Client: A phenylalanine lies among the hydrophobic residues where a helix meets the strands of my target, an Arm DNA-binding domain-containing protein from Flavobacteriaceae. What does my minibinder put against that surface?

The target is: MKNAVSFGIIFTPKLSKAKNGTAPLYARITVNGERIELSLKRRITLSLWNEKRSRLKGYSEESLQVNKSLDRIFNKIYEAFRQLQEENKHLSAKSHSLKISKTI

The starting binder is: SKKKRKKIRVQRILKELLSLIFNSEVSEAMLKKIEEAVLKISDPKIRLIFQIRLKAYEIINEDLPDGSDAFRKRSSESVKKLEELLKKLEEAQ

Backbone model:
């Protein structure tokens, strides 16, 4: 497992675009050292942001709604990555196996 | 070499397309054309990066709260730019 494709997702506000105590939230996706940053197209209250957890603190309506959205987005992107990797590996292995069988 | 310059041009066009779709009204037909172009990328590491970008766009857009549709609406100029980029992409491949 230590030689597997490196993949990570964190959420981070873009502090350079902070205004009135809020900032736009971005997903930062890393695939084998390549970084992808995508806007989540919403702003969050900076004083509620927990950097270590990549989630909002507390149980306000904002925190519950945003954190639920972040959980869904994280899980769906991670699963998409897993499926894409498996499809590539699986198709390659089947292609080799099938070619060998037909040669025999 | 010409082959290397062609690959760099294709990847540049794809990056611009993927950036534009976050801020544009994008039809299912346009998304399919972009996906088909991504699937033609021969380098599997580069292909995976663009595939994740496209999947992440779809996932994030499906998760947007109701009132967010306004940011997806752009002038007809943005739609025309998207179509021009798609045509350039098809020609470059």
């Amino acid at each position: 497992m230590k030689n597997a494709v490196s993949f990570g997702i964190i959420f981070t506000p873009k502090l350079s675009k902070a205004k009135n105590g809020t900032a736009p939230l971005y997903a930062r996706i890393t695939v084998n050292g390549e970084r992808i940053e995508l806007s989540l197209k919403r702003r969050i209250t900076l004083s509620l942001w927990n950097e270590k957890r990549s989630r909002l603190k507390g149980y306000s309506e904002e925190s519950l709604q945003v954190n639920k959205s972040l959980d869904r987005i994280f899980n769906k992107i991670y699963e998409a990555f897993r499926q894409l990797q498996e499809e590539n590996k699986h198709l390659s292995a089947k292609s080799h196996s099938l070619k060998i069988s037909k040669t025999i | 070499s010409k082959k290397k310059r062609k690959k760099i041009r294709v990847q540049r066009i794809l990056k611009e397309l993927l950036s534009l779709i976050f801020n544009s009204e994008v039809s299912e037909a346009m998304l399919k054309k972009i996906e088909e172009a991504v699937l033609k990328i021969s380098d599997p590491k580069i292909r995976l990066i663009f595939q994740i970008r496209l999947k992440a766009y779809e996932i994030i857009n499906e998760d947007l709260p109701d009132g967010s549709d306004a940011f997806r609406k752009r002038s007809s100029e943005s739609v025309k730019k998207l179509e021009e980029l798609l045509k350039k992409l098809e020609e470059a491949q």

Consultant: That is the target's F81, and binder I52 rests on it. Along the same helix, the binder's third, L48, A56, I59 and I60 cover a patch that includes target V31, L38, I73, I77 and L84. Binder D63 pairs with target R72, while binder F22, N61, L64 and F71 gather around target K41. All the structures and outcomes we discuss are computed, and none has been measured in an experiment. Each design is compared with the parent sequence, meaning the best one so far.

Client: What do R47G and D63E do?

Consultant: They are expected to hurt. The longer E63 keeps the salt bridge to target R72 and adds one to K76, but gives up the hydrogen bond to S69. Binder R47 only grazes target N88, so any cost of glycine may come from loosening the third helix.

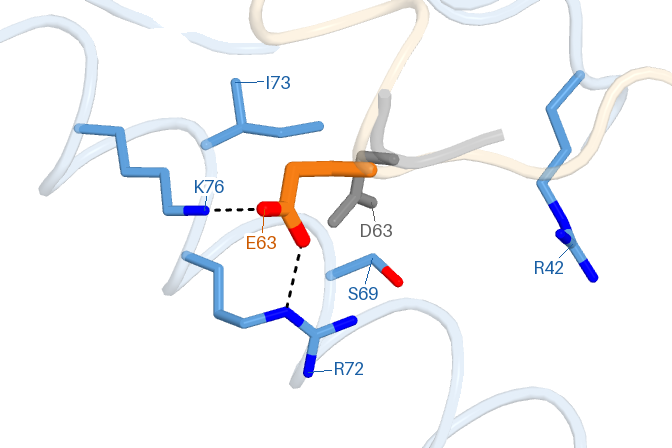
D63E near target S69, R72 and K76, with the old side chain in gray, the new one in orange and target residues in blue. The close-ups each come from a single predicted structure, whose polar contacts are dashed; a bond that most other predictions lack is treated as absent in the text.

Client: How about K55F, A56I, I59W and P65Y?

Consultant: That design ranks far lower, and it cannot be placed reliably on the target. In the parent sequence, K55, A56 and I59 lie against the target helix bearing I73, I77 and A80. Enlarging them together may overcrowd a close fit.

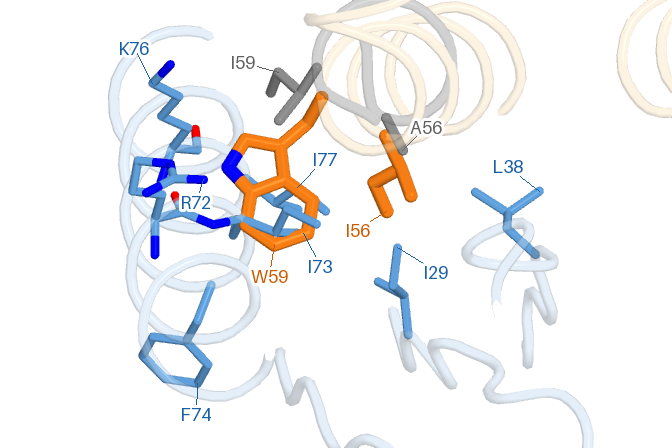
I59W and A56I laid onto the parent's pose, near target I73, K76 and I77.

Client: And K7A, N23G, K55P and R74E?

Consultant: Predicted binding is sharply reduced, with no trustworthy arrangement of the complex. Of these binder positions, only K55 has a steady partner, target A80. Proline lacks the backbone hydrogen a helix relies on, so it plausibly disrupts the main binding helix.

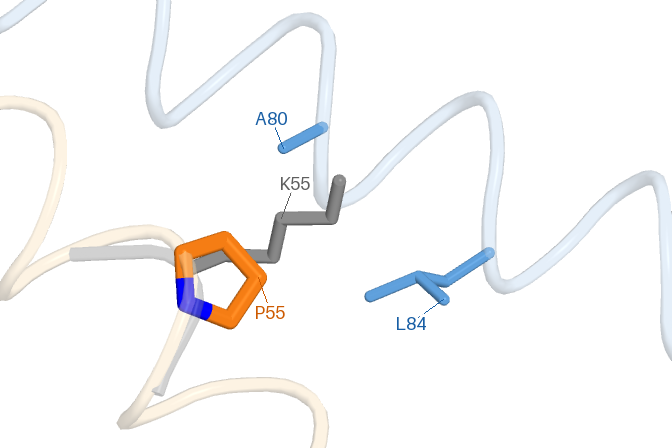
K55P laid onto the parent's pose, beside target A80 and L84.

Client: What happens with F22S, R47P, D63N and F71V?

Consultant: The predicted effect is strongly negative, and the binder shifts. Removing its rings at 22 and 71 strips away most of their packing against target L38 and K41. Neutral N63 offers target R72 a hydrogen bond in place of the salt bridge, and proline enters the third helix. Any of these could contribute.

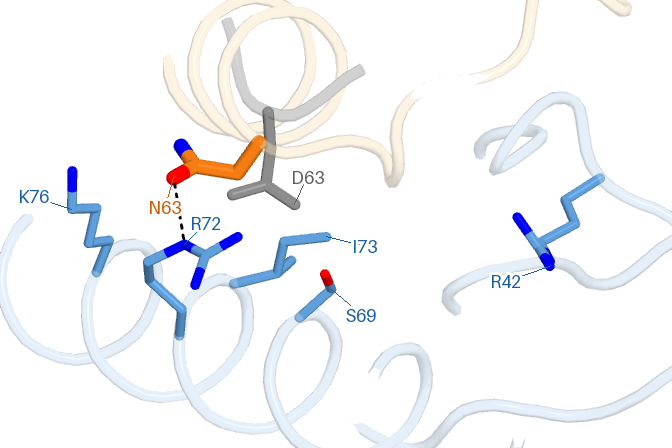
D63N among target S69, R72 and I73.

Client: What about L48W with D63F?

Consultant: This is expected to be a weaker binder. W48 leaves target V31 and spreads over V5, F81, L84, Q85 and N88. F63 lies against target R72, I73 and K76 but loses the aspartate's polar bonds. Touching more of the target does not necessarily mean fitting it better.

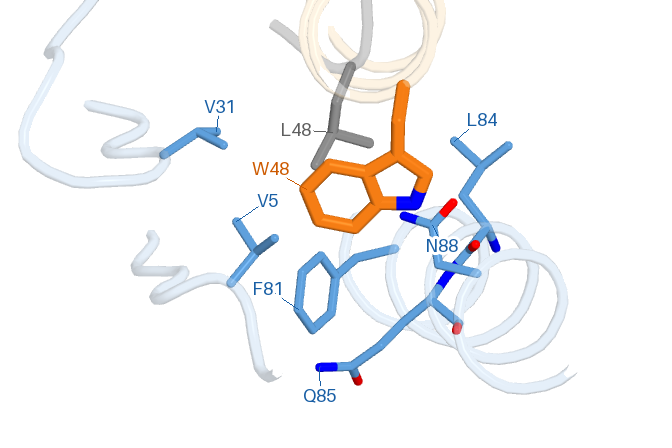
L48W with target V5, F81, L84 and N88.

Client: How do R47K, I52L, I59V and N61M fare?

Consultant: Predicted binding is essentially unchanged. L52 keeps target F81 and L84 and also reaches F7, while V59 retains the isoleucine's partners. K47 stays at the fringe. M61 drops the hydrogen bond to target K41, which suggests that bond is dispensable.

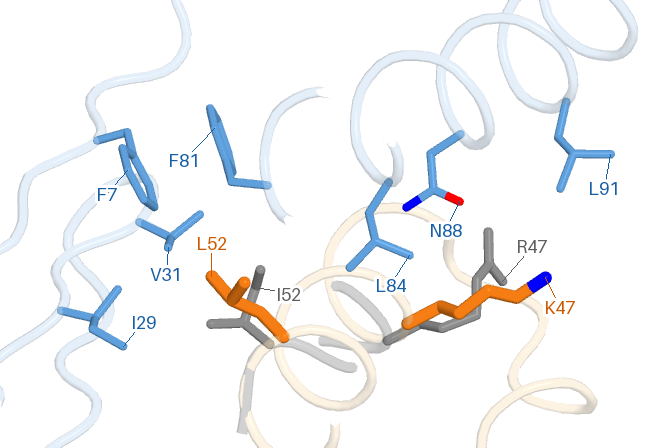
I52L and R47K with target F7, F81, L84 and L91.

Client: And L48A, D63W, L64I and F71M?

Consultant: These are expected to hurt badly. A48 loses target V31 and scarcely reaches L84, and M71 only brushes target K41. W63 settles among target L40, R42, S69 and I73 without the salt bridge. The binder moves, perhaps because one end of its helix loses bulk while the other gains it.

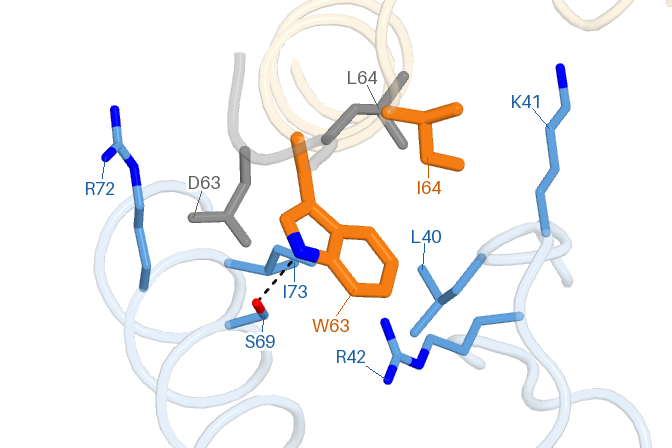
D63W and L64I near target L40, K41, S69 and I73.

Client: What comes of D63S and F71Y?

Consultant: The design ranks about level with the parent sequence. S63 still touches target I73 but loses the bonds to S69 and R72, and Y71 stays on target K41. The salt bridge seems not to be essential, although a new hydrogen bond from binder Q51 to target N88 may compensate.

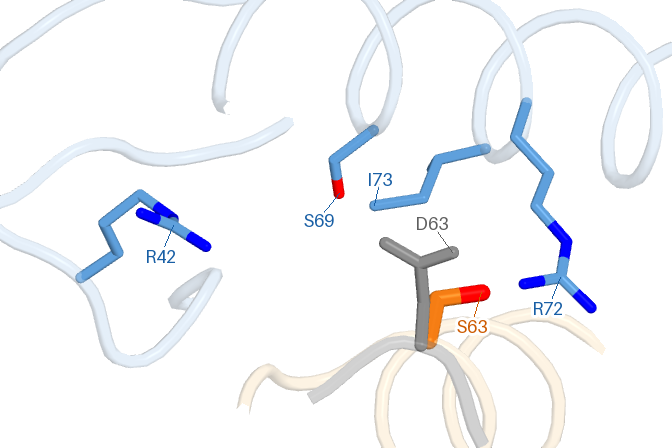
D63S beside target S69, R72 and I73.

Client: What if F71Y comes with F22Y?

Consultant: The predicted effect is roughly neutral. In the first helix, Y22 keeps target L38 and trades its contacts with K41 for hydrogen bonds to S39. Y71 still leans on target K41. Both positions appear to accept an added hydroxyl on the ring.

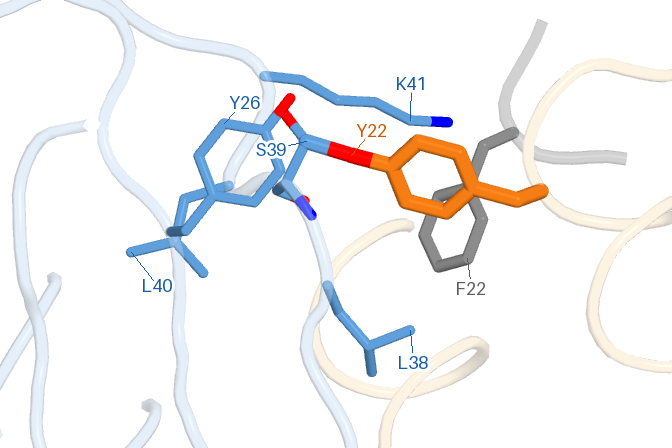
F22Y alongside target L38, S39 and K41.

Client: How about L48Y, I52V, K55L and F71L?

Consultant: That is expected to be a much weaker binder, and its placement is too uncertain to read contacts from. The parent's L48, I52 and K55 occupy successive helical turns over target A80, F81 and L84. Reshaping them all at once may spoil the central fit.

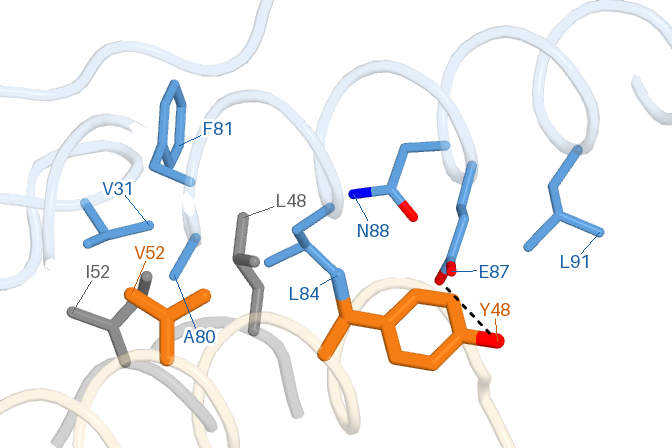
L48Y and I52V laid onto the parent's pose, near target V31, F81 and L84.

Client: What do Q51V and D63Y do?

Consultant: Predicted binding is reduced. V51 still meets target L84, while Y63 lies along target R72, I73 and K76 with no charge to pair. The binder repositions and picks up contacts elsewhere, to no net benefit. Either the bulky ring or valine's poor suitability for helices could be responsible.

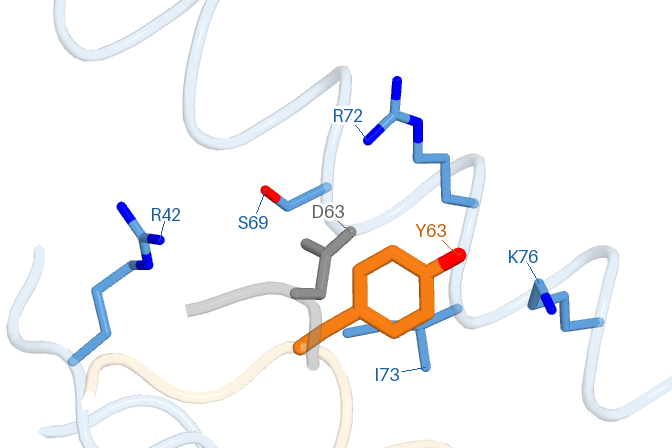
D63Y with target R72, I73 and K76.

Client: And L48A, I49M, I52L and P65I?

Consultant: This design ranks lower. M49 keeps target V31 and E34, L52 adds target F7 and A80, and loop position 65 has little contact to lose. The likeliest cause is A48, which is too short to cover target V31 and L84 as leucine does.

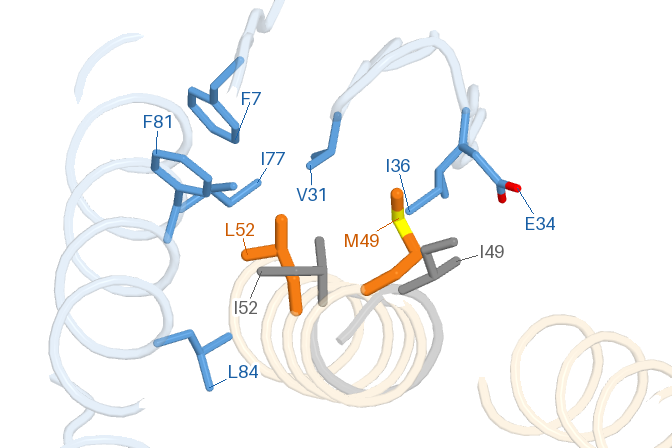
I52L and I49M among target F7, V31, E34 and F81.

Client: What happens with I49V, N61F, D63E and F71W?

Consultant: They are expected to make little difference. E63 forms salt bridges with both target R72 and K76, while F61 loses the hydrogen bond to target K41. V49 and W71 keep the old partners. Gains and losses may cancel, or each may be small.

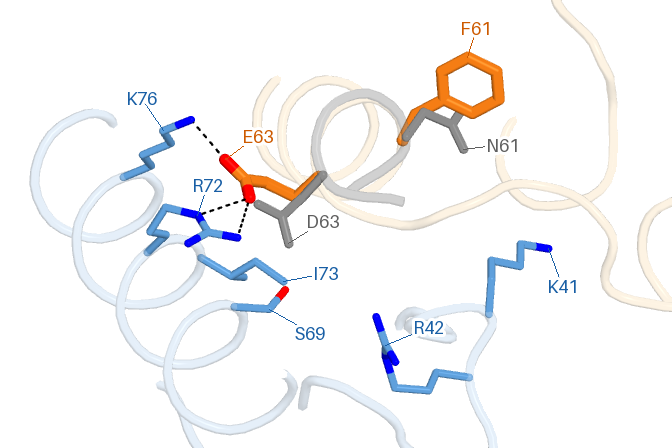
D63E and N61F near target K41, R72 and K76.

Client: What about K55M and I60S?

Consultant: The predicted effect is severely negative, leaving no dependable picture of the complex. Binder I60 normally sits against target L38 and L40, a greasy spot that a small polar serine would fill poorly. Replacing binder K55, over target A80, may matter too.

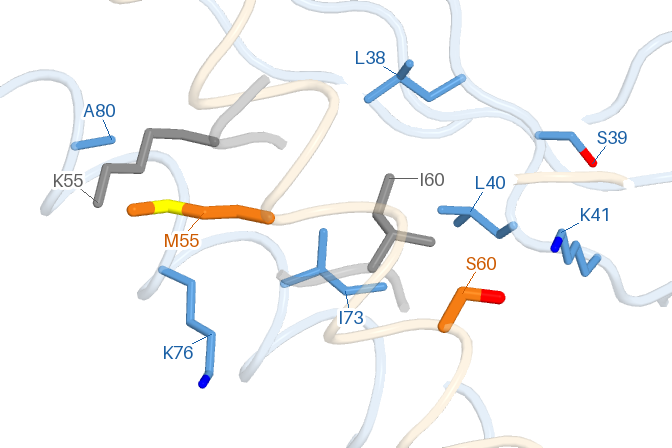
I60S and K55M laid onto the parent's pose, near target L38, L40 and A80.

Client: How do I49T and G67Y fare?

Consultant: Predicted binding is improved, and this design becomes the parent sequence. T49 keeps target V31 but lets go of E34, and loop residue Y67 finds no lasting partner. Elsewhere, binder L48 gains target F81 and Q85, binder Q51 hydrogen bonds to target N88, and binder F71 leaves target K41. The helix may settle more snugly, though the edited residues' own contacts do not explain the gain.

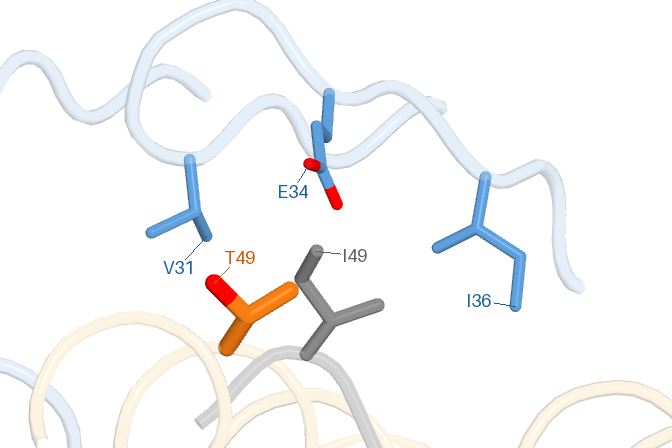
I49T beside target V31, E34 and I36.

Client: What do P44Y, K45R, I52V and I60P do on that background?

Consultant: The design ranks much lower. Y44 reaches target V5 and N88, and R45 meets target N32, but the center of the interface thins out. V52 keeps only target F81, losing F7, A80 and L84. P60 abandons target L38, L40 and I77 and probably distorts the helix.

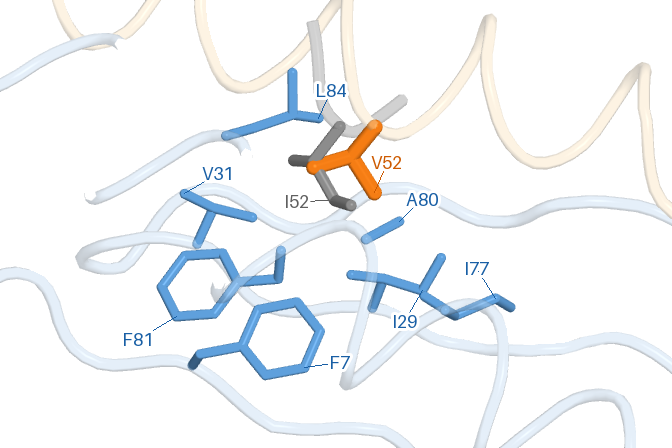
I52V with target F7, A80, F81 and L84.

Client: And I52V with Q11N?

Consultant: Predicted binding is about the same, so neither edit is kept. V52 touches target V31 and F81, a smaller footprint than isoleucine's, and N11 loses only a glancing contact with target E34. Valine at 52 alone is therefore unlikely to explain the steep falls in the other designs carrying it.

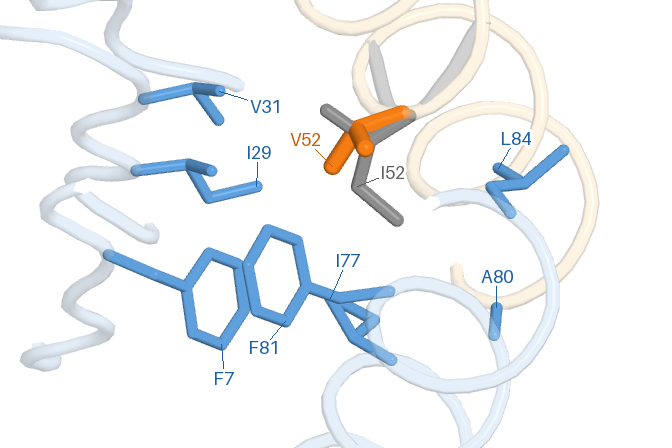
I52V near target F7, V31 and F81.

Client: What about K3E, P44E, D63E and L64V?

Consultant: These are expected to help, and they are carried forward. Where P44 hardly reaches the target, E44 rests against its N88 and hydrogen bonds to its S92. E63 pairs with both target R72 and K76, V64 stays on target K41, and E3 makes no steady contact. Binder K45 also gains target N32, and binder R53 bonds to the backbone of target E34. Since D63E also appears in designs that rank lower or level, it cannot take the credit alone.

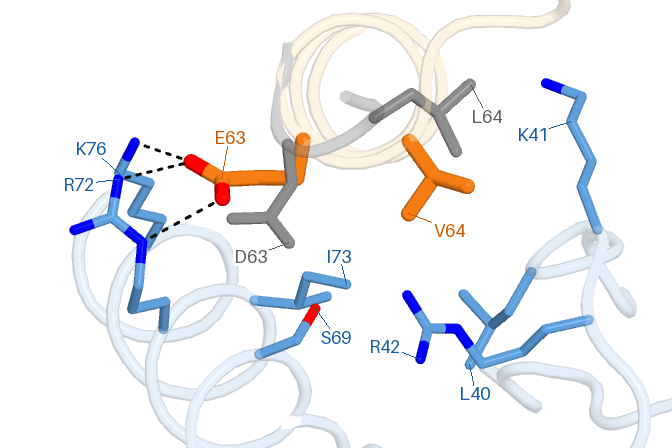
D63E and L64V with target K41, R72 and K76.

Client: Which design is best overall?

Consultant: The one combining K3E, P44E, I49T, D63E, L64V and G67Y. It is expected to be a stronger binder than the start, and its interface is predicted with confidence.

Its sequence is: SKEKRKKIRVQRILKELLSLIFNSEVSEAMLKKIEEAVLKISDEKIRLTFQIRLKAYEIINEEVPDYSDAFRKRSSESVKKLEELLKKLEEAQ

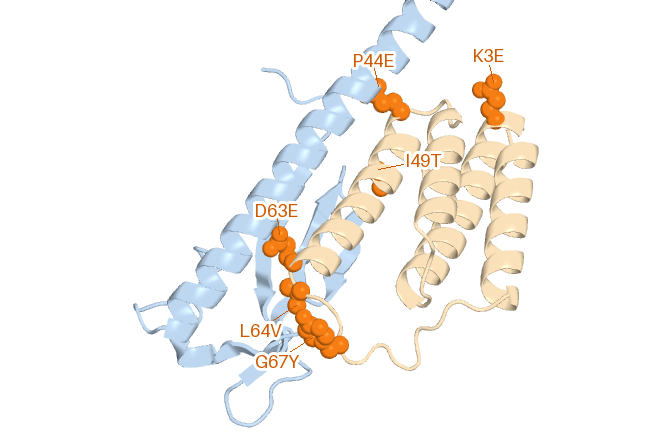
The whole final complex, with the target pale blue, the binder pale orange and side chains that differ from the start as orange spheres.

Client: So what does this target want from a binder?

Consultant: The predictions favor an unbroken helix with a closely fitted hydrophobic face. That means leucine at 48 over target F81 and L84, a medium aliphatic residue at 52, alanine at 56 against target I77, isoleucine or valine at 59, and isoleucine at 60 against target L38 and L40. From the first helix, phenylalanine or tyrosine at 22 covers target L38. Binder K55 seems worth keeping, since every design replacing it loses a reliable placement, though always alongside other edits.

Around the rim, the best prediction has polar partners: binder E44, R47 and Q51 around target N88, and binder E63 between target R72 and K76. Binder positions 49 and 61 look more forgiving. The predictions disfavor designs that put proline or glycine inside the binding helix, alanine or a large ring at 48, serine at 60, or an aromatic residue at 63. Each of these preferences is inferred from edits made in combination.